# Nanobody mutants against a LigD phosphoesterase domain

The target was a bacterial protein containing a DNA ligase D 3'-phosphoesterase domain. Its site combined a short helix, neighboring strands and surrounding loops.

Target sequence: MARKPSCEDDVSRSRKPVFNVQKHHASHLHYDFRMEIGDVLKSWAIPKGPSMDPAVKRLALQVEDHDLGYADFEGVIEEGRYGAGPVLVWDTGWFEPVPGAAGGTAEAMLARGALAVILHGHRLKGRFSLFEMKGKPGQWLLVKQRDPEAEPDRDVTGDYTTSVLTGRTIEDLERAVAAGRLKTYHCSR

Starting nanobody (VHH): AVQLQASGGGFVQPGGSLRLSCAASGFDFRRYSMGWFRQAPGKEREFVSYIRGFFDQTYYEDSVKGRFTISRDNSKNTVYLQMNSLRAEDTATYYCAAGHGGGPFSNPDNIQYWGQGTQVTVSS

Backbone model:
């Protein structure tokens, strides 16, 4: 009996949970940090953006969950909607729990209000802590941990102004809409 | 011109396997998410699976998780769908799709390029 050809793939791929940072110029410029936990993007608004400097603690305000596909969204959200304005993918990649950290899984860590993760992004790399402030539900801190990837005194959001997906800036998105090369989106969050 | 050429469809018995291929040209393949939708007669086109252009992160519709595997080969500008443990309800025309910053891939209105489709028929 002749064997049928196998569709064996030379590259076996496993699912890696996404992390994502979207730069968003709504009423104010901010960054949205999102992590795939469960089947959704758990999301935090970070007014000052993420940092690679371990001396810096960033306020991270928990917001609504997003569908997984939103991590790849880049465009201009139409006026009159929550979050109107341009959005670009400032960083993205995958993450894993720090081995041996309390909670074990990202879902369990989230339930405890304290995540210890390793980010594998284009711009954000290495160990991060994200933890809810005591007595302040929904108000978290995002902190880069001291490790070989740490970049003291660096302004990573000032150094990188483009999308890792498209190479566009916020201004490029606005110009594309004004020129008719990009339609505005009717997106809720 | 952009082209998405899907192939690998056919007739198969329940429990069998097929591998779909979609060769892409006319755009920067590595920057696009690639994926598959399917449409059975009398039904709406529905999301099956996609794979991002970086880190090869993959996503699946619930009914195919564990049975279907999506992969990509950037050197050949080709995305694949390995379909195992096929069921009668998997019978459909399968469409290759490409998305680039257009919103959630699972919504077909956000897809920028479509292939012509390839028929998969699972029948006793």

Binding was never measured; all structures and outcomes here were computed predictions. Residues are numbered sequentially along each chain, not by an antibody scheme.

In the starting model, the binder's CDR2 lay against the target's Thr92–Trp94 strand and helical Asp72, while CDR3 reached Gly69, Glu74 and Leu165. Each mutant was built on and compared with the incumbent, the best design up to that point.

## 1. Phe55Gly and Gln57Phe

In CDR2, Phe55 rested on target Gly93 and Trp94, while Gln57 hydrogen-bonded to the backbone of Lys16 and Gly93 and touched Val18. The mutant ranked worse. It had no reliable pose, plausibly because glycine removed an aromatic surface and phenylalanine could not replace the amide's hydrogen bonds.

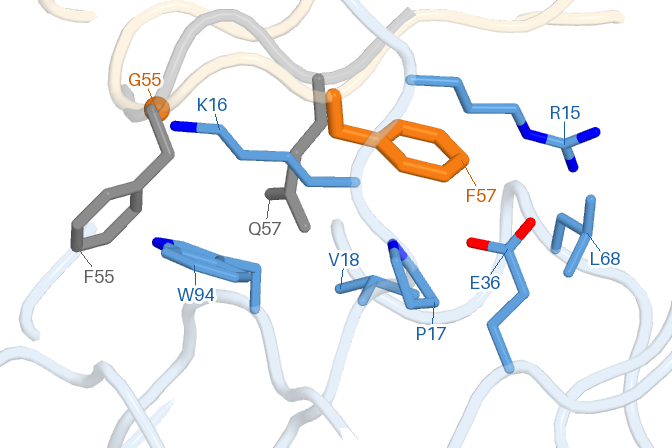
Phe55Gly and Gln57Phe overlaid on the incumbent's pose, with old side chains gray, new ones orange and target residues, including Lys16, Val18 and Trp94, blue. Each close-up shows one of several predicted models, with close polar atoms joined by dashes; the text follows the consensus of the predictions, so the two can differ.

## 2. Arg52Lys and Gln57Phe

Arg52 in CDR2 formed a salt bridge with target Asp72 and a hydrogen bond to Thr92; Gln57 held the target backbone. These changes were predicted to impair binding, and placement became uncertain. Lysine kept the charge but may have lacked arginine's ability to span both partners, although Gln57Phe could also explain the loss.

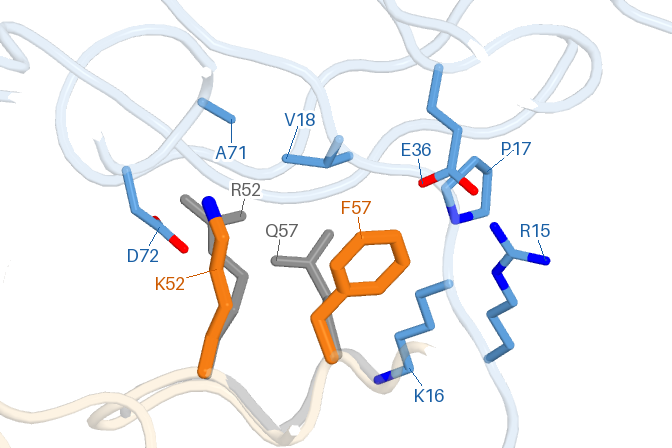
Arg52Lys and Gln57Phe on the incumbent's pose, near target Lys16, Val18 and Asp72.

## 3. Phe54Val and Gly102Trp

Phe54 in CDR2 sat against target Thr92, His122 and Leu165, whereas Gly102 in CDR3 only grazed Asp72, Phe73 and Tyr185. The pair ranked worse, with no dependable binding geometry. Valine may have been too short to cover its patch, or tryptophan too bulky.

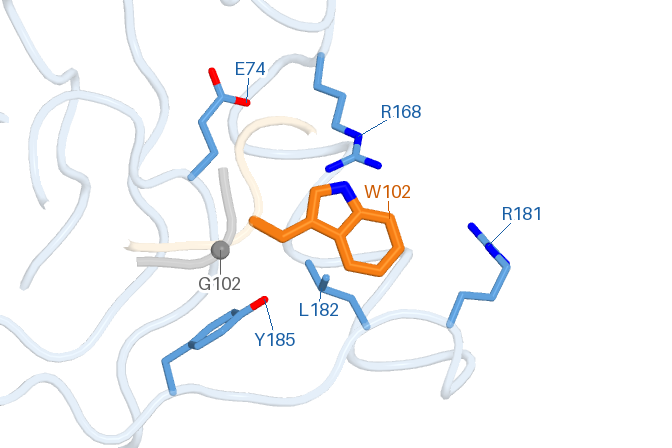
Gly102Trp with target Glu74, Arg168 and Tyr185.

## 4. Tyr59Arg and Gly102Ile

Tyr59 in CDR2 leaned on target Leu68, and binder Gly102 made only glancing contact. Binding was predicted to suffer, and the complex was poorly defined. Replacing an aromatic ring beside leucine with a charged group probably sacrificed hydrophobic packing; isoleucine's share could not be separated.

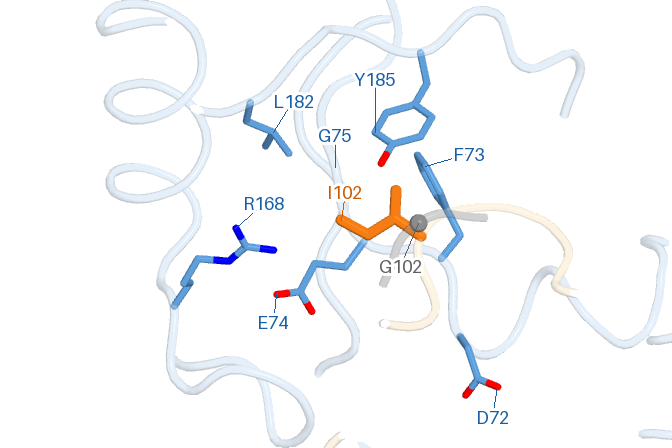
Gly102Ile superimposed on the incumbent's pose, beside target Asp72, Phe73 and Tyr185.

## 5. Ser33Lys and Arg52His

Ser33 in CDR1 brushed target Asp72, the salt-bridge partner of binder Arg52. This mutant ranked below the incumbent and could not be placed reliably. Histidine, shorter and mostly neutral, was unlikely to sustain the bridge, and a nearby lysine apparently did not compensate.

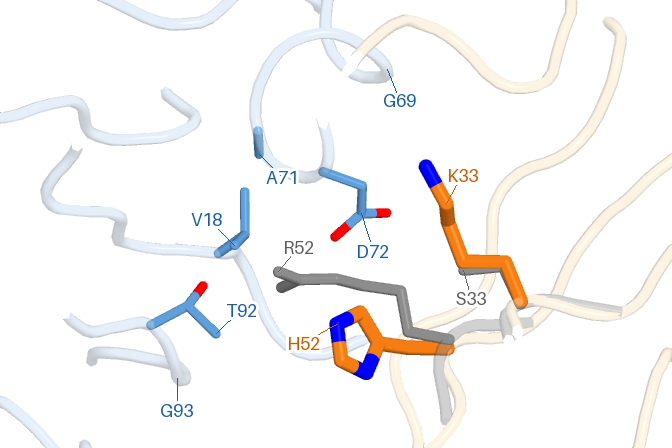
Ser33Lys and Arg52His on the incumbent's pose, with target Asp72 and Thr92.

## 6. Arg52Lys and Gln57Asp

Binder Arg52 linked target Asp72 and Thr92, and Gln57 bonded to the main chain of target Lys16 and Gly93. The prediction was impaired binding, with no settled pose. Beyond any cost of lysine, aspartate was shorter than glutamine and lacked its hydrogen-bond donor, which may have left the backbone unpartnered.

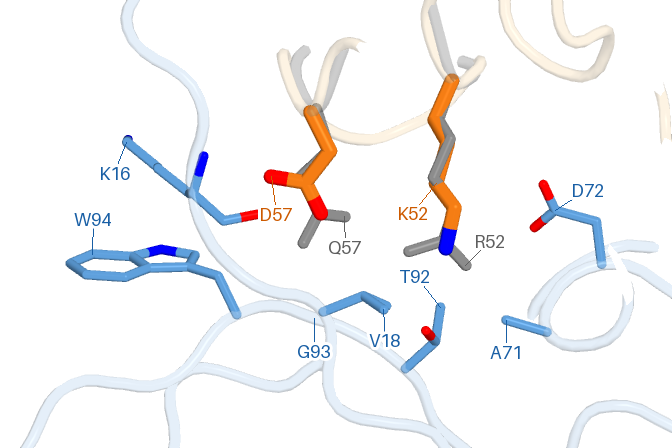
Arg52Lys and Gln57Asp laid over the incumbent's pose, near target Lys16, Asp72 and Gly93.

## 7. Tyr50Arg and Gly102Ala

Tyr50 in CDR2 lightly touched Leu68, Gly69 and Asp72 on the target helix, and binder Gly102 skimmed the helix's end. Together the changes ranked worse. No trustworthy contacts emerged to explain why, though arginine may have fitted poorly in the ring's place despite the nearby acid.

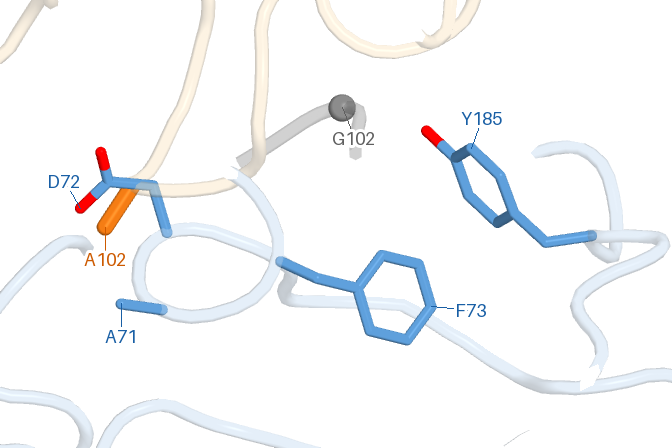
Gly102Ala on the incumbent's pose, beside target Asp72, Phe73 and Tyr185.

## 8. Phe54Tyr and Asp56Glu

Binder Phe54 covered target Thr92, His122 and Leu165; its CDR2 neighbor Asp56 had no lasting contact. Although conservative, the changes were predicted to impair binding and left the pose unresolved. The added hydroxyl may have suited the patch poorly, or glutamate may have disturbed the loop.

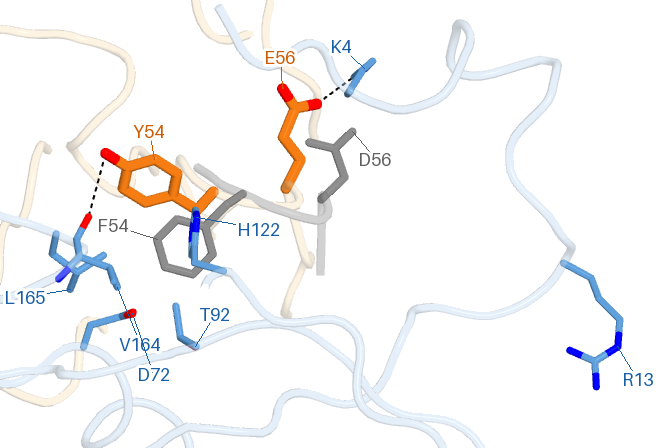
Phe54Tyr and Asp56Glu with target Thr92, His122 and Leu165.

## 9. Phe55Ala and His100Leu

Binder Phe55 lay over target Gly93 and Trp94, and His100 in CDR3 met target Leu165. The result ranked worse, without a convincing pose. As in mutant 1, losing the ring at position 55 was a likely cause, though never tested alone.

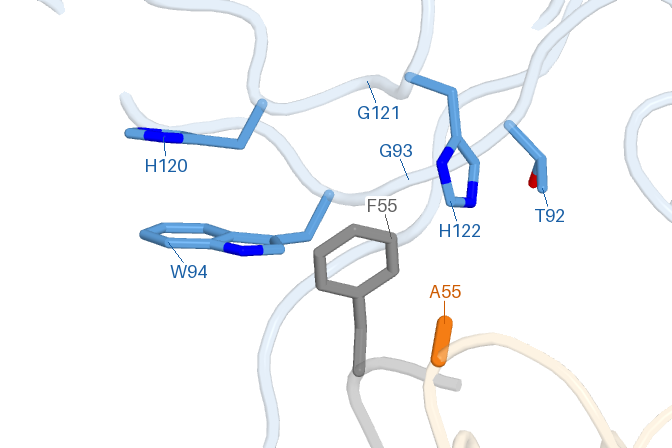
Phe55Ala with target Gly93, Trp94 and His122.

## 10. His100Leu and Gly102Val

In CDR3, His100 contacted target Leu165, while Gly102 grazed Asp72, Phe73 and Tyr185. This mutant ranked better and became the incumbent, carrying both changes forward.

Leu100 nestled against target Leu165 and Thr166, whereas Val102 only brushed Asp72. Elsewhere, binder Tyr59 gained contact with target Arg15 and a hydrogen bond to Glu36. Leucine plausibly matched the nonpolar surface better, and valine may have stiffened the loop, but neither was isolated. Any benefit from leucine had not been enough to rescue mutant 9.

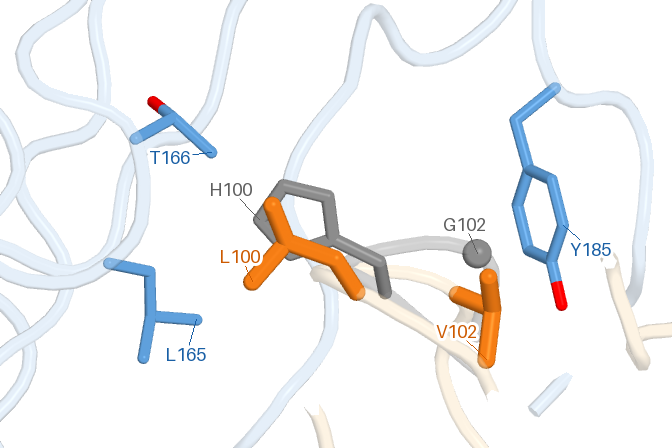
His100Leu and Gly102Val with target Leu165, Thr166 and Tyr185.

## 11. Gly103Tyr and Gln112Asp

Both positions lay in CDR3: Gly103 scarcely reached target Gly69, Asp72 and Phe73, and Gln112 had no consistent partner. The pair was predicted to improve binding greatly, and both changes passed into the new incumbent.

Tyr103 hydrogen-bonded to target Asp67 and packed among Asp67, Gly69, Tyr70, Phe73 and Tyr185. Binder Tyr50 gained a hydrogen bond to Asp72. Binder Tyr59 lost its recent contacts, and binder Lys65 no longer sat near the like charge of target Arg15. Filling an aromatic pocket that glycine had left empty seemed the likeliest explanation. Asp112 made no stable contact, but an indirect contribution remained possible.

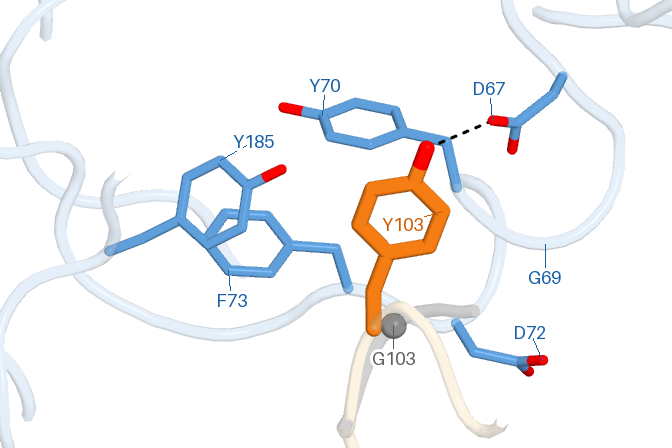
Gly103Tyr among target Asp67, Tyr70, Phe73 and Tyr185.

## 12. Thr58Phe and Pro104Gln

Neither Thr58 in CDR2 nor Pro104 in CDR3 consistently touched the target in the incumbent. The mutant ranked worse. Phe58 reached target Ser14, Gln104 found no partner, and the pose shifted. Despite gains elsewhere, binder Tyr50 lost its hydrogen bond to Asp72, Arg52 its packing on Asp72, and Gln57 its packing on Val18. Those central contacts probably mattered more than the new ones.

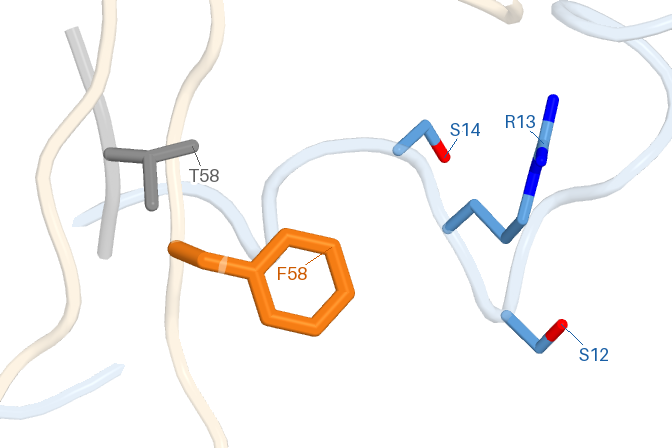
Thr58Phe beside target Ser12, Arg13 and Ser14.

## 13. Tyr103Trp and Asn107Ile

Binder Tyr103 occupied the aromatic pocket and bonded to target Asp67; Asn107, also in CDR3, lacked a regular contact. A large impairment of binding was predicted, and no reliable pose remained. Tryptophan may have been too wide for the pocket, while isoleucine could have altered the loop.

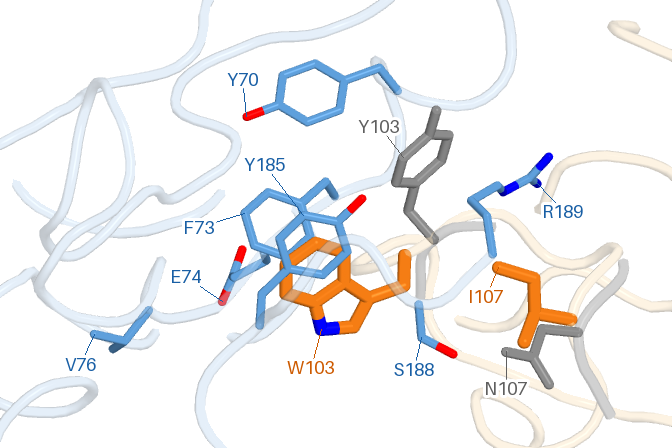
Tyr103Trp and Asn107Ile on the incumbent's pose, with target Tyr70, Phe73 and Tyr185.

## 14. Gln57Leu and Tyr103Phe

Binder Gln57 bonded to the backbone of target Lys16 and Gly93, and Tyr103 to target Asp67. This mutant ranked far worse. In a shifted pose, Leu57 lost steady contact, while Phe103 kept most of the ring's packing but lost Tyr185 and the Asp67 hydrogen bond. Similar bulk without the polar groups appeared insufficient, though the cost could not be divided between the positions.

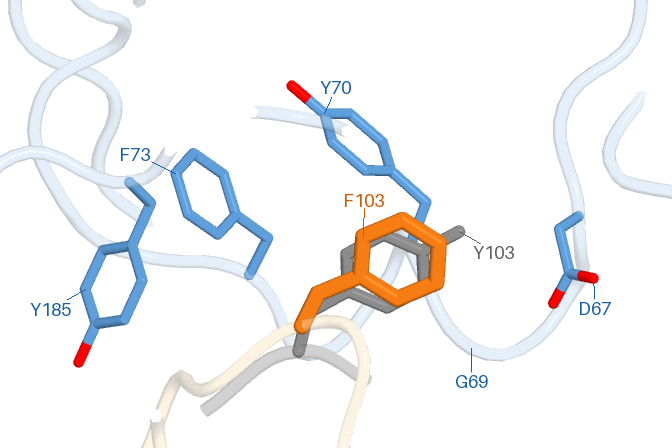
Tyr103Phe with target Asp67, Tyr70, Phe73 and Tyr185.

## 15. Phe55His and Tyr103Met

In the incumbent, Phe55 rested against target Gly93, Trp94 and His122, and Tyr103 filled the pocket beside Asp67. The changes were predicted to impair binding severely, leaving placement uncertain. Histidine offered a smaller, more polar ring and methionine neither ring nor hydroxyl, so both patches may have suffered.

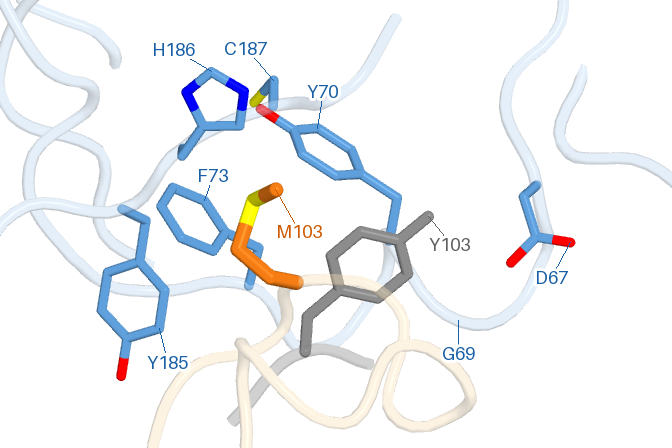
Tyr103Met near target Asp67, Tyr70 and Phe73.

## 16. Gln57Trp and Val102Arg

Binder Gln57 held the target backbone and touched Val18, while Val102 just reached target Asp72. The mutant ranked far below the incumbent, with no credible pose. Tryptophan probably could not reproduce glutamine's hydrogen bonds, and arginine may have crowded CDR3.

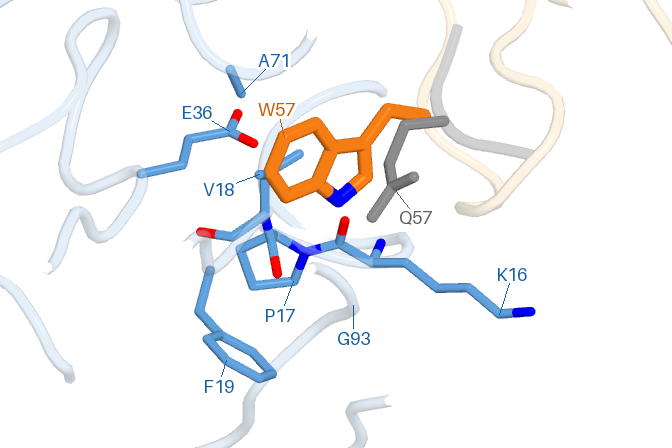
Gln57Trp overlaid on the incumbent's pose, near target Lys16, Val18 and Gly93.

## The final design and what the target favored

Mutant 11 was the best overall. Carrying His100Leu, Gly102Val, Gly103Tyr and Gln112Asp, it ranked far better than the start and had a confidently predicted interface.

Final sequence: AVQLQASGGGFVQPGGSLRLSCAASGFDFRRYSMGWFRQAPGKEREFVSYIRGFFDQTYYEDSVKGRFTISRDNSKNTVYLQMNSLRAEDTATYYCAAGLGVYPFSNPDNIDYWGQGTQVTVSS

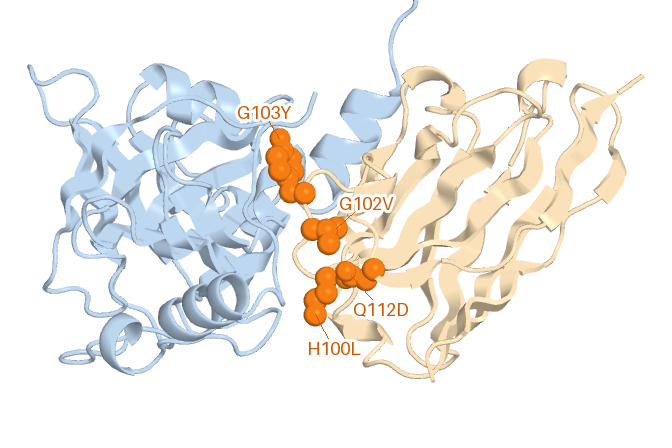
The final complex, with the target pale blue, the binder pale orange and side chains that differ from the start as orange spheres.

Because changes came in pairs, preferences at single positions remained inferences. In CDR3, the predictions favored tyrosine at 103, with a ring for the target's aromatic pocket and a hydroxyl for Asp67, and leucine at 100 against target Leu165 and Thr166. Binder Gly101 supplied a backbone hydrogen bond to Glu74, and valine was accommodated at 102.

In CDR2, they favored arginine at 52 for target Asp72 and Thr92, phenylalanines at 54 and 55 for the surface spanning Trp94, His122 and Leu165, glutamine at 57 for the target backbone, and tyrosines at 50 and 59 along the helix.

The predictions argued against shrinking those rings, trading hydrogen-bonding side chains for nonpolar ones, assuming lysine could stand in for arginine, or adding peripheral bulk at the expense of central contacts.